Client: A phenylalanine stands out among the acidic residues on one edge of this site. It belongs to the target, a DUF4926 domain-containing protein from Cyanobacteriota, and the binder is a nanobody.

Target sequence: MNFKEYDVVALTEEIQALHKETQQPIRLIPGQVGTILMDFEGRAYLVDFADAHGKTYAMETIPGERLMLLIYEPLLAVA

Starting nanobody: QVQLQESGGGLVQAGGSLTLSCAVSGLTFSDTALGWFRQAPGKEREFVAAIDEEDNKPYYTDSVKGRFTISRDNAKNTVFLQMNSLKPEDTAVYYCAALSYDSDYDGSGGKSITYWGQGTQVTVSS

The predicted pose of the binder on its target:
């Protein structure tokens, strides 16, 4: 339900944002990937959106309803 | 036109204190969460502190808890960062940010826009 610091997430809805470097309006669309930097009591999250080279192009505060957790690795079976 | 102007940076010895200020215009200040970020040379900009608009609840990254205090003055449209017990690792350009987002769930494309200041240099000498 709640995301933790450094969780990898994807947007589930389109949002309007501002490119950090160019300050031009951009659209972030469902599937856009980001990393959680801060949890504001579960109501919204500061998300770092980075490109394929790891460079942050936007850092935005997003309600949790517009995010889903991405899980890359399978859960380990308990030994 | 949203504008953020930082001030108060400078050179200070380790263990010292500084207060950063950020004057904000072009938005409804009392309805906007504010934050401070920092960027050391060759590193990515990192979150330092934020203060929300609803109840002025502060948020801090772990490395500054107990040393830094964020506050805001809605009458002056100004957010502050009181930095105490400064360490050389705190050396960075500090950026003020307005953390604006639309909480409506109508599906029409909400807004989540961070507005950045130009930054103020803080240098902590050992």
């Amino acid at each position: 339900m709640n995301f933790k610091e450094y969780d990898v997430v994807a947007l589930t809805e389109e949002i309007q944002a501002l490119h950090k470097e160019t300050q031009q309006p951009i659209r972030l669309i469902p599937g856009q990937v980001g990393t959680i930097l801060m949890d504001f009591e579960g109501r919204a999250y500061l998300v770092d959106f980075a490109d394929a080279h790891g460079k942050t192009y936007a850092m935005e505060t997003i309600p949790g309803e517009r995010l889903m957790l991405l899980i890359y690795e399978p859960l380990l079976a308990v030994a | 036109q949203v504008q953020l102007q930082e001030s108060g940076g400078g050179l200070v010895q380790a263990g010292g204190s500084l207060t950063l200020s950020c004057a904000v215009s072009g938005l409804t200040f009392s309805d906007t969460a504010l934050g401070w970020f920092r960027q050391a040379p060759g590193k990515e900009r990192e979150f330092v502190a934020a203060i929300d608009e609803e109840d002025n609840k502060p948020y801090y990254t772990d490395s500054v808890k107990g040393r830094f205090t964020i506050s805001r003055d809605n009458a002056k449209n100004t957010v502050f960062l009181q930095m105490n017990s400064l360490k050389p690792e705190d050396t960075a350009v500090y950026y003020c940010a307005a953390l604006s987002y639309d909480s409506d769930y109508d599906g029409s494309g909400g807004k989540s826009i961070t507005y950045w200041g130009q930054g103020t240099q803080v240098t902590v000498s050992s």

Numbering runs sequentially along each chain, with no antibody scheme. How do they meet?

Consultant: All structures and binding changes here come from a model's prediction of each interface, not from measurement. That phenylalanine, target F40, touches A50 and Y59 in the binder's CDR2. Binder framework residues F37 and F47 cover target M38, L46 and M59, while the end of CDR3 runs along target Q16 to L18 and M59 to T61. Each step edits the best design so far, the reference.

Client: The first step is D102Y, at a CDR3 aspartate that grazes target R66. Can it be regarded as beneficial?

Consultant: No, it is predicted to be detrimental. The variant has no reliable pose, and so faint a contact hardly explains why.

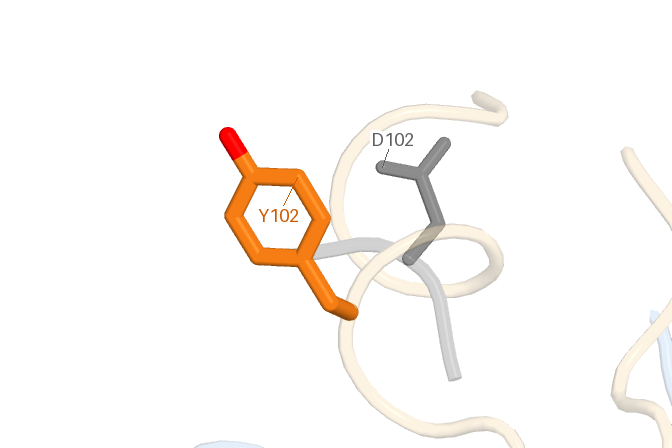
D102Y overlaid on the reference pose, with the old side chain gray and the new one orange; target residues, blue in close-ups, are too distant to appear. Throughout, dashed lines are the polar contacts of just the one model drawn; the discussion ignores those that don't recur across predictions.

Client: CDR3 S112 rests on target E60 and hydrogen-bonds to the backbones of Q16 and T61. Does binding get worse or better with S112I?

Consultant: Worse, the model suggests, with no dependable placement. Isoleucine lacks the hydroxyl and may crowd this close approach to the target's backbone.

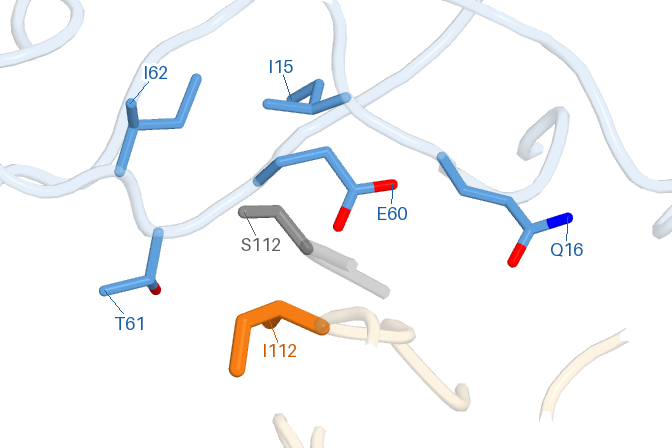
S112I overlaid on the reference pose, near target Q16, E60 and T61.

Client: D104, also in CDR3, has no lasting target contact. Would the binder bind better or worse after D104Q?

Consultant: Worse, by prediction, and the pose becomes uncertain. The contacts offer no explanation.

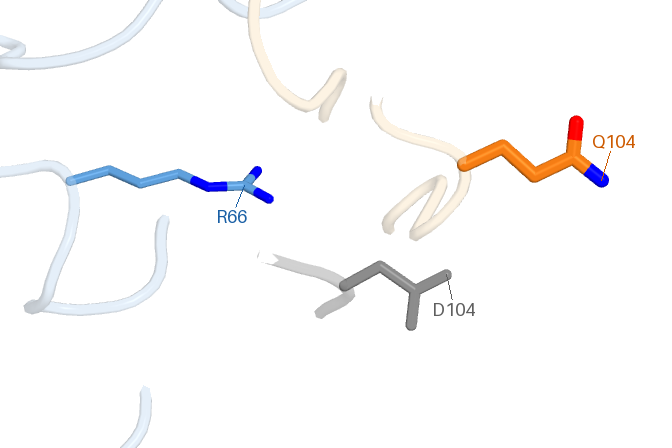
D104Q overlaid on the reference pose, near target R66.

Client: Its neighbor Y105 just brushes target R66. Does Y105S impair binding?

Consultant: Yes, predicted binding is severely impaired, and no convincing pose emerges. That is a lot for so light a contact, so the ring may also support CDR3 itself.

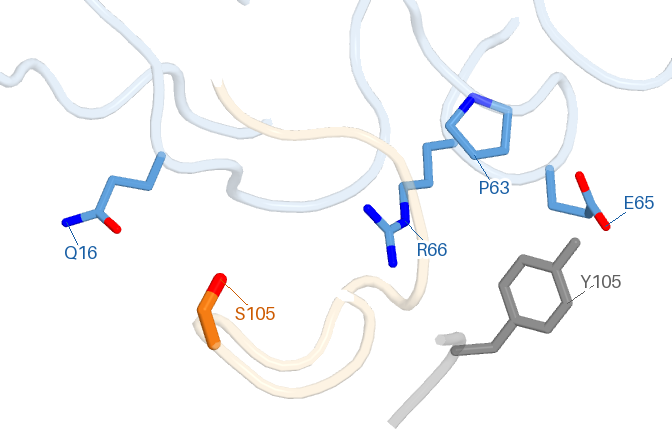
Y105S overlaid on the reference pose, near target P63, E65 and R66.

Client: Next, E54F comes with D102R. CDR2 E54 skims target R43, as D102 does R66. Does this variant bind less or more avidly than the reference?

Consultant: Less avidly, it is predicted, with no settled pose. Both edits remove an acid near a target arginine, which may matter, but their effects cannot be separated. The starting design remains the reference.

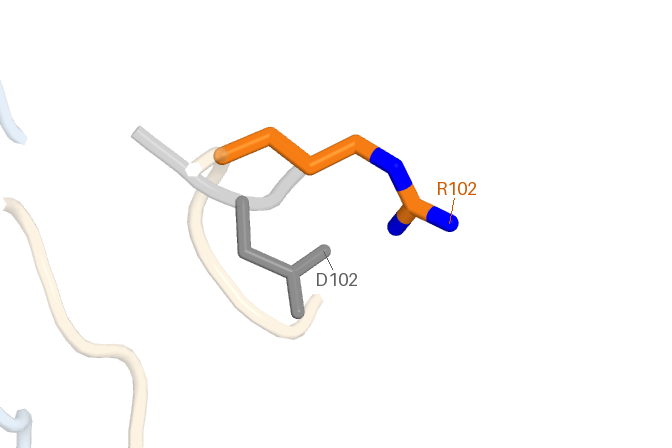
D102R overlaid on the reference pose, with no target residue close enough to draw.

Client: Neither A33 in CDR1 nor D52 in CDR2 touches the target consistently. Is A33L with D52E beneficial?

Consultant: Yes, the predicted benefit is large, and both edits enter the reference. L33 packs against target F40, and E52 forms a salt bridge with target R43. Binder F47 also reaches F40, while A50 loosens from it and I113 loses target A17. The longer side chains probably span gaps the short ones leave open, though neither can take the credit alone.

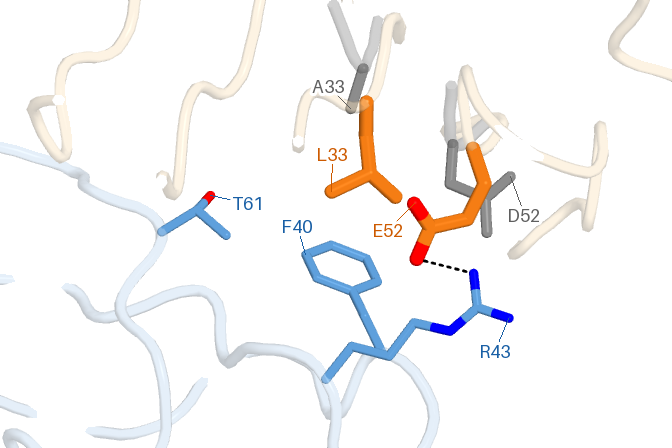
A33L and D52E with target F40, R43 and T61.

Client: CDR2 A50 now only grazes target F40. Does binding get worse or better with A50F?

Consultant: Much worse, the model predicts, and it finds no trustworthy pose. With binder L33, F47 and Y59 already around F40, there is probably no room for another ring.

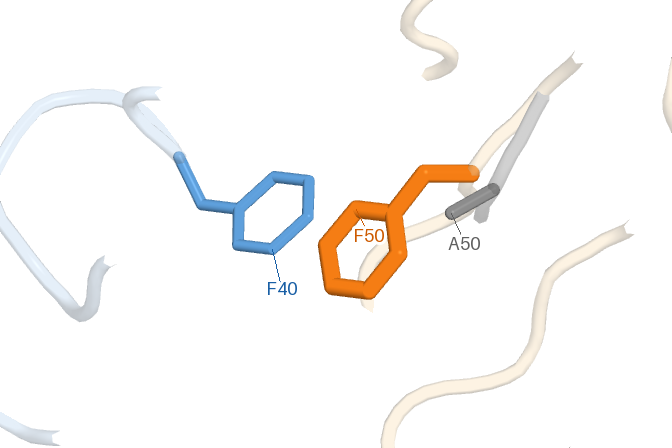
A50F overlaid on the reference pose, beside target F40.

Client: CDR3 L99 also lies against target F40. Would binding be better or worse after L99K?

Consultant: Far worse, in the prediction, with no firm placement. Lysine likely puts a charge where the target's ring favors a nonpolar neighbor.

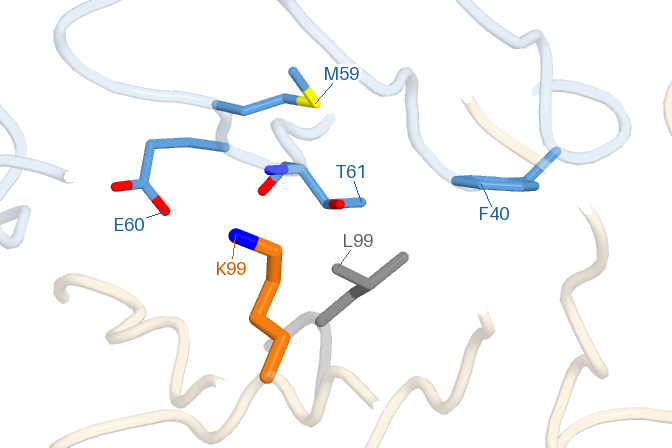
L99K overlaid on the reference pose, near target F40, M59 and T61.

Client: Binder Y59 packs against target F40 and E41, and Y105 now rests on target R66. Does Y59R with Y105R impair binding?

Consultant: Yes, it is expected to do so severely, and the pose is unreliable. Two aromatic contacts are replaced at once, and R105 could repel R66, so the blame cannot be divided.

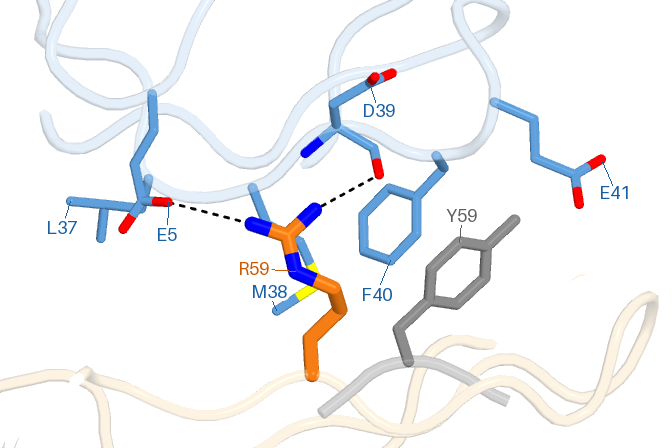
Y59R near target M38, F40 and E41.

Client: L33I changes the CDR1 leucine touching target F40. Does that variant bind less or more avidly?

Consultant: Far less avidly, by prediction, without a credible pose. Isoleucine is the same size but branches nearer the backbone, so shape seems to matter beyond hydrophobicity.

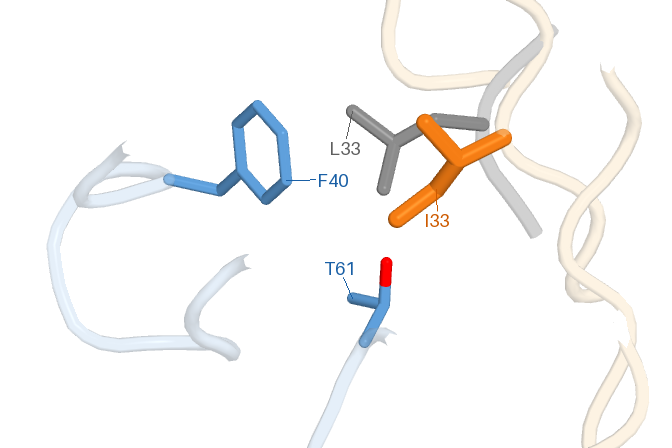
L33I overlaid on the reference pose, near target F40 and T61.

Client: Y59G removes the ring beside target F40 and E41, and S103W enlarges a CDR3 serine that skims target P63 and E65. Is the pair beneficial?

Consultant: No, it is computed to be highly detrimental, with no secure pose. Lost packing at binder position 59 is a plausible cause, but this step does not isolate it.

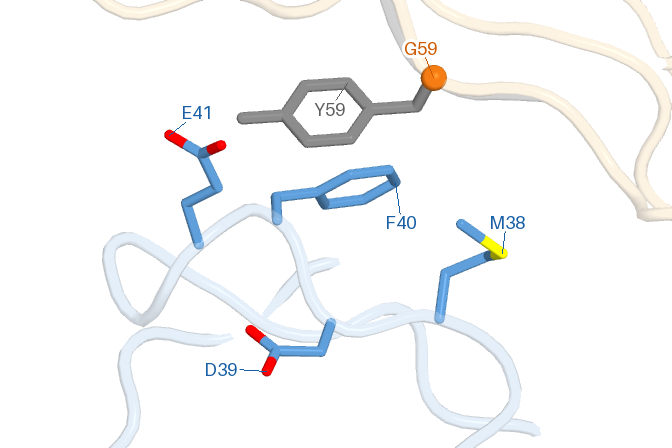
Y59G overlaid on the reference pose, near target M38, F40 and E41.

Client: Y59L alters that same contact with F40 and E41 on its own. Does binding get worse or better?

Consultant: Much worse, the model indicates, and the placement is doubtful. Leucine probably cannot match the reach and flat face of tyrosine.

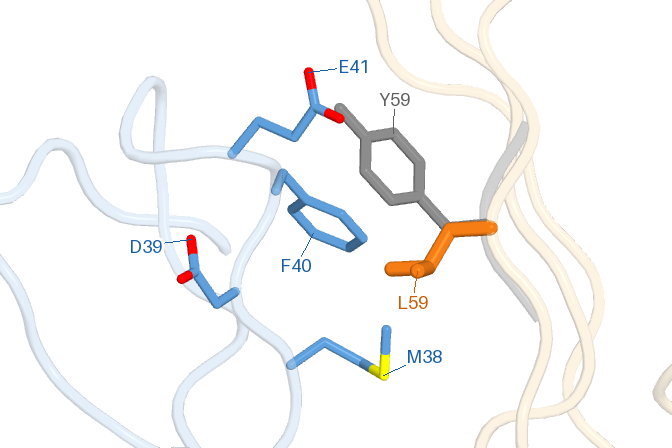
Y59L overlaid on the reference pose, near target M38, F40 and E41.

Client: CDR3 Y101 covers target A44, T61 and P63. Would the binder do better or worse after Y101S?

Consultant: Far worse, as predicted binding goes, and no clear pose remains. Serine is presumably too small to cover that largely nonpolar patch.

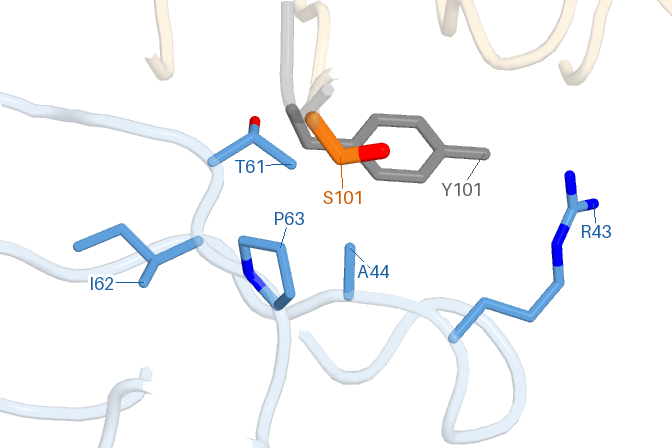
Y101S near target A44, T61 and P63.

Client: Y101Q changes the same residue, together with S103W at the serine skimming target P63 and E65. Does this impair binding?

Consultant: Yes, modelled binding is impaired, though less than with Y101S. Q101 only brushes the patch, while W103 packs against target I15, I62, P63 and R66. Binder S112 gains contact with target E60, but F47 loses F40, D102 loses a hydrogen bond to R66, and E52 nears the like-charged target E41. Tryptophan may partly offset the missing ring, though that is not isolated.

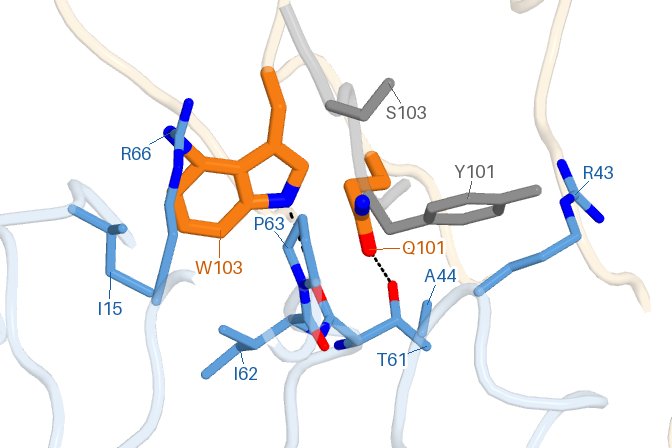
Y101Q and S103W with target I15, A44, T61, I62, P63 and R66.

Client: And Y101F, over the same A44, T61 and P63? Does it bind less or more avidly than the reference?

Consultant: More avidly, the prediction says, so it is carried forward. F101 keeps all three contacts, binder D31 gains a salt bridge with target R43, and I113 regains target A17. Taken with serine and glutamine, this suggests the patch favors a ring and has no need of the hydroxyl.

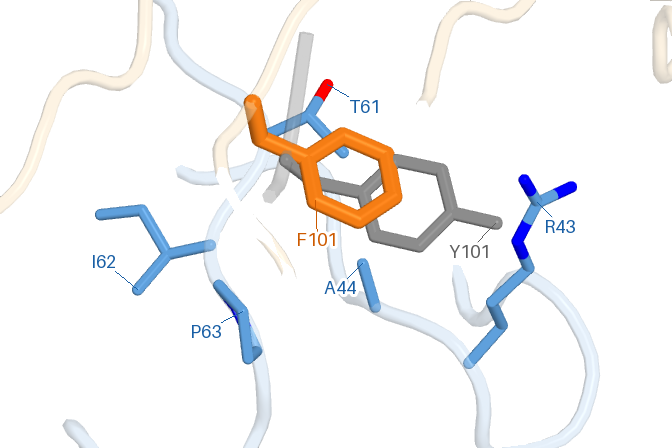
Y101F with target R43, A44, T61 and P63.

Client: L99G and G109V both fall in CDR3, where L99 meets target F40 and G109 grazes target E14. Are they beneficial together?

Consultant: No, they are predicted to be very detrimental. The pose shifts, G99 has no stable contact, and V109 just brushes target T61 and P63. New contacts form with target E5, L37 and R43, but binder F47 loses F40, Y59 loses E41, and the D31 salt bridge breaks. Losing leucine is a likely cause, given L99K, though valine may contribute.

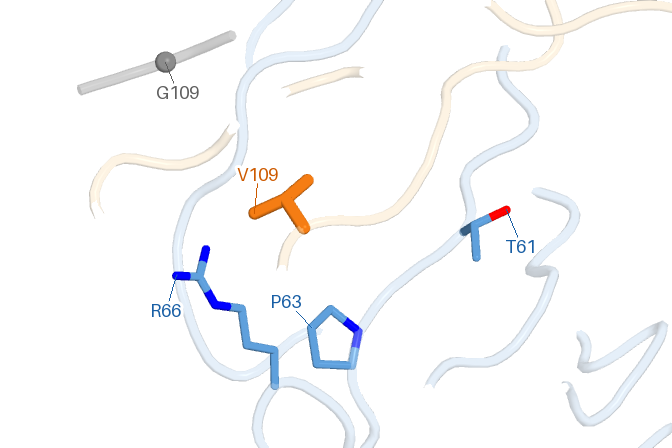
G109V near target T61, P63 and R66, with the reference binder overlaid on the new pose.

Client: CDR3 I113 lies against target A17 and L18, and its backbone hydrogen-bonds to E60. Does binding get worse or better with I113Y?

Consultant: Better, in the model, and it joins the reference. Y113 packs along target Q16, A17 and L18 and hydrogen-bonds to Q16, in place of the bond to E60. Binder Y105 loses target E13 but gains a hydrogen bond to R66, while S112 and Y115 settle against target E60 and L18, respectively. Tyrosine probably suits this strand by offering both a broad face and a polar tip.

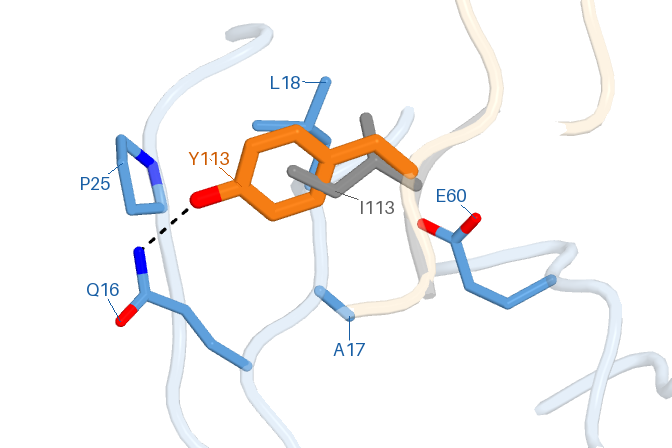
I113Y with target Q16, A17, L18 and E60.

Client: Binder Y59 now spans target M38, F40 and E41. Would binding be better or worse after Y59K?

Consultant: Far worse, it is predicted, with no reliable pose. Any attraction to E41 apparently fails to replace the ring, consistent with the other edits here.

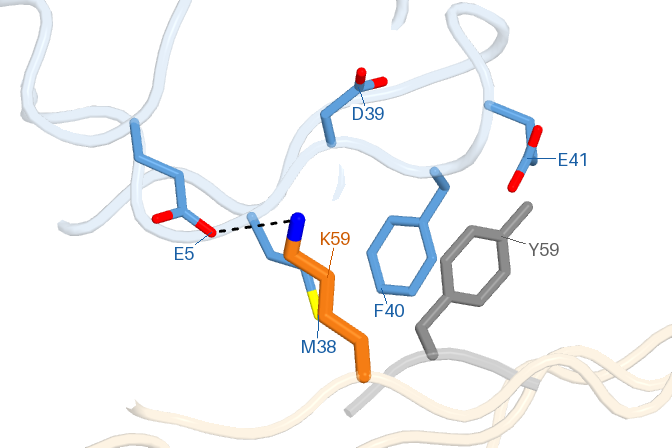
Y59K near target M38, D39, F40 and E41.

Client: Which design comes out best overall?

Consultant: The one carrying A33L, D52E, Y101F and I113Y. It is predicted to bind far better than the start, with a confidently modelled interface.

Final sequence: QVQLQESGGGLVQAGGSLTLSCAVSGLTFSDTLLGWFRQAPGKEREFVAAIEEEDNKPYYTDSVKGRFTISRDNAKNTVFLQMNSLKPEDTAVYYCAALSFDSDYDGSGGKSYTYWGQGTQVTVSS

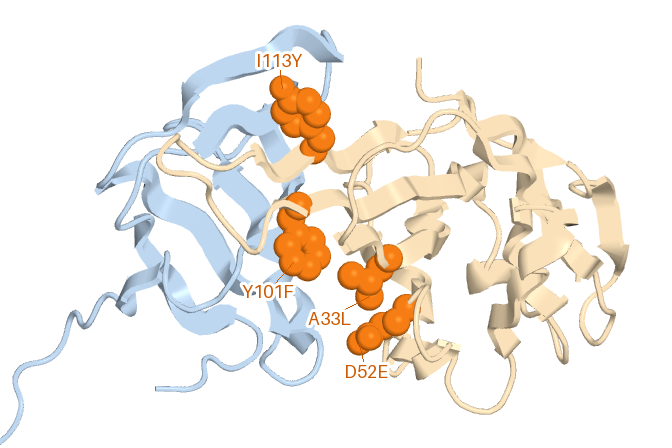
The final complex, with the target pale blue, the binder pale orange and the side chains that differ from the start as orange spheres.

Client: What does this target want from a binder?

Consultant: The predictions favor a close nonpolar fit around target F40: leucines at binder positions 33 and 99, F47, tyrosine at 59, and a small residue at 50. Binder F37 extends that surface over target L46 and M59. They also favor phenylalanine at 101 over target A44, T61 and P63, and tyrosines at 105 against R66 and at 113 along Q16 to L18.

On the polar side, the favored design has D31 and E52 pairing with target R43, and K57 with target E41, although none is tested alone. Binder G110, S112 and T114 hydrogen-bond along the target's strands, with serine preferred to isoleucine at 112.

The predictions argue against extra bulk, positive charge or isoleucine's branching beside F40, and against giving up the rings at 59, 101 and 105. They also favor keeping the CDR3 aspartates at 102 and 104, even though these touch the target little or not at all.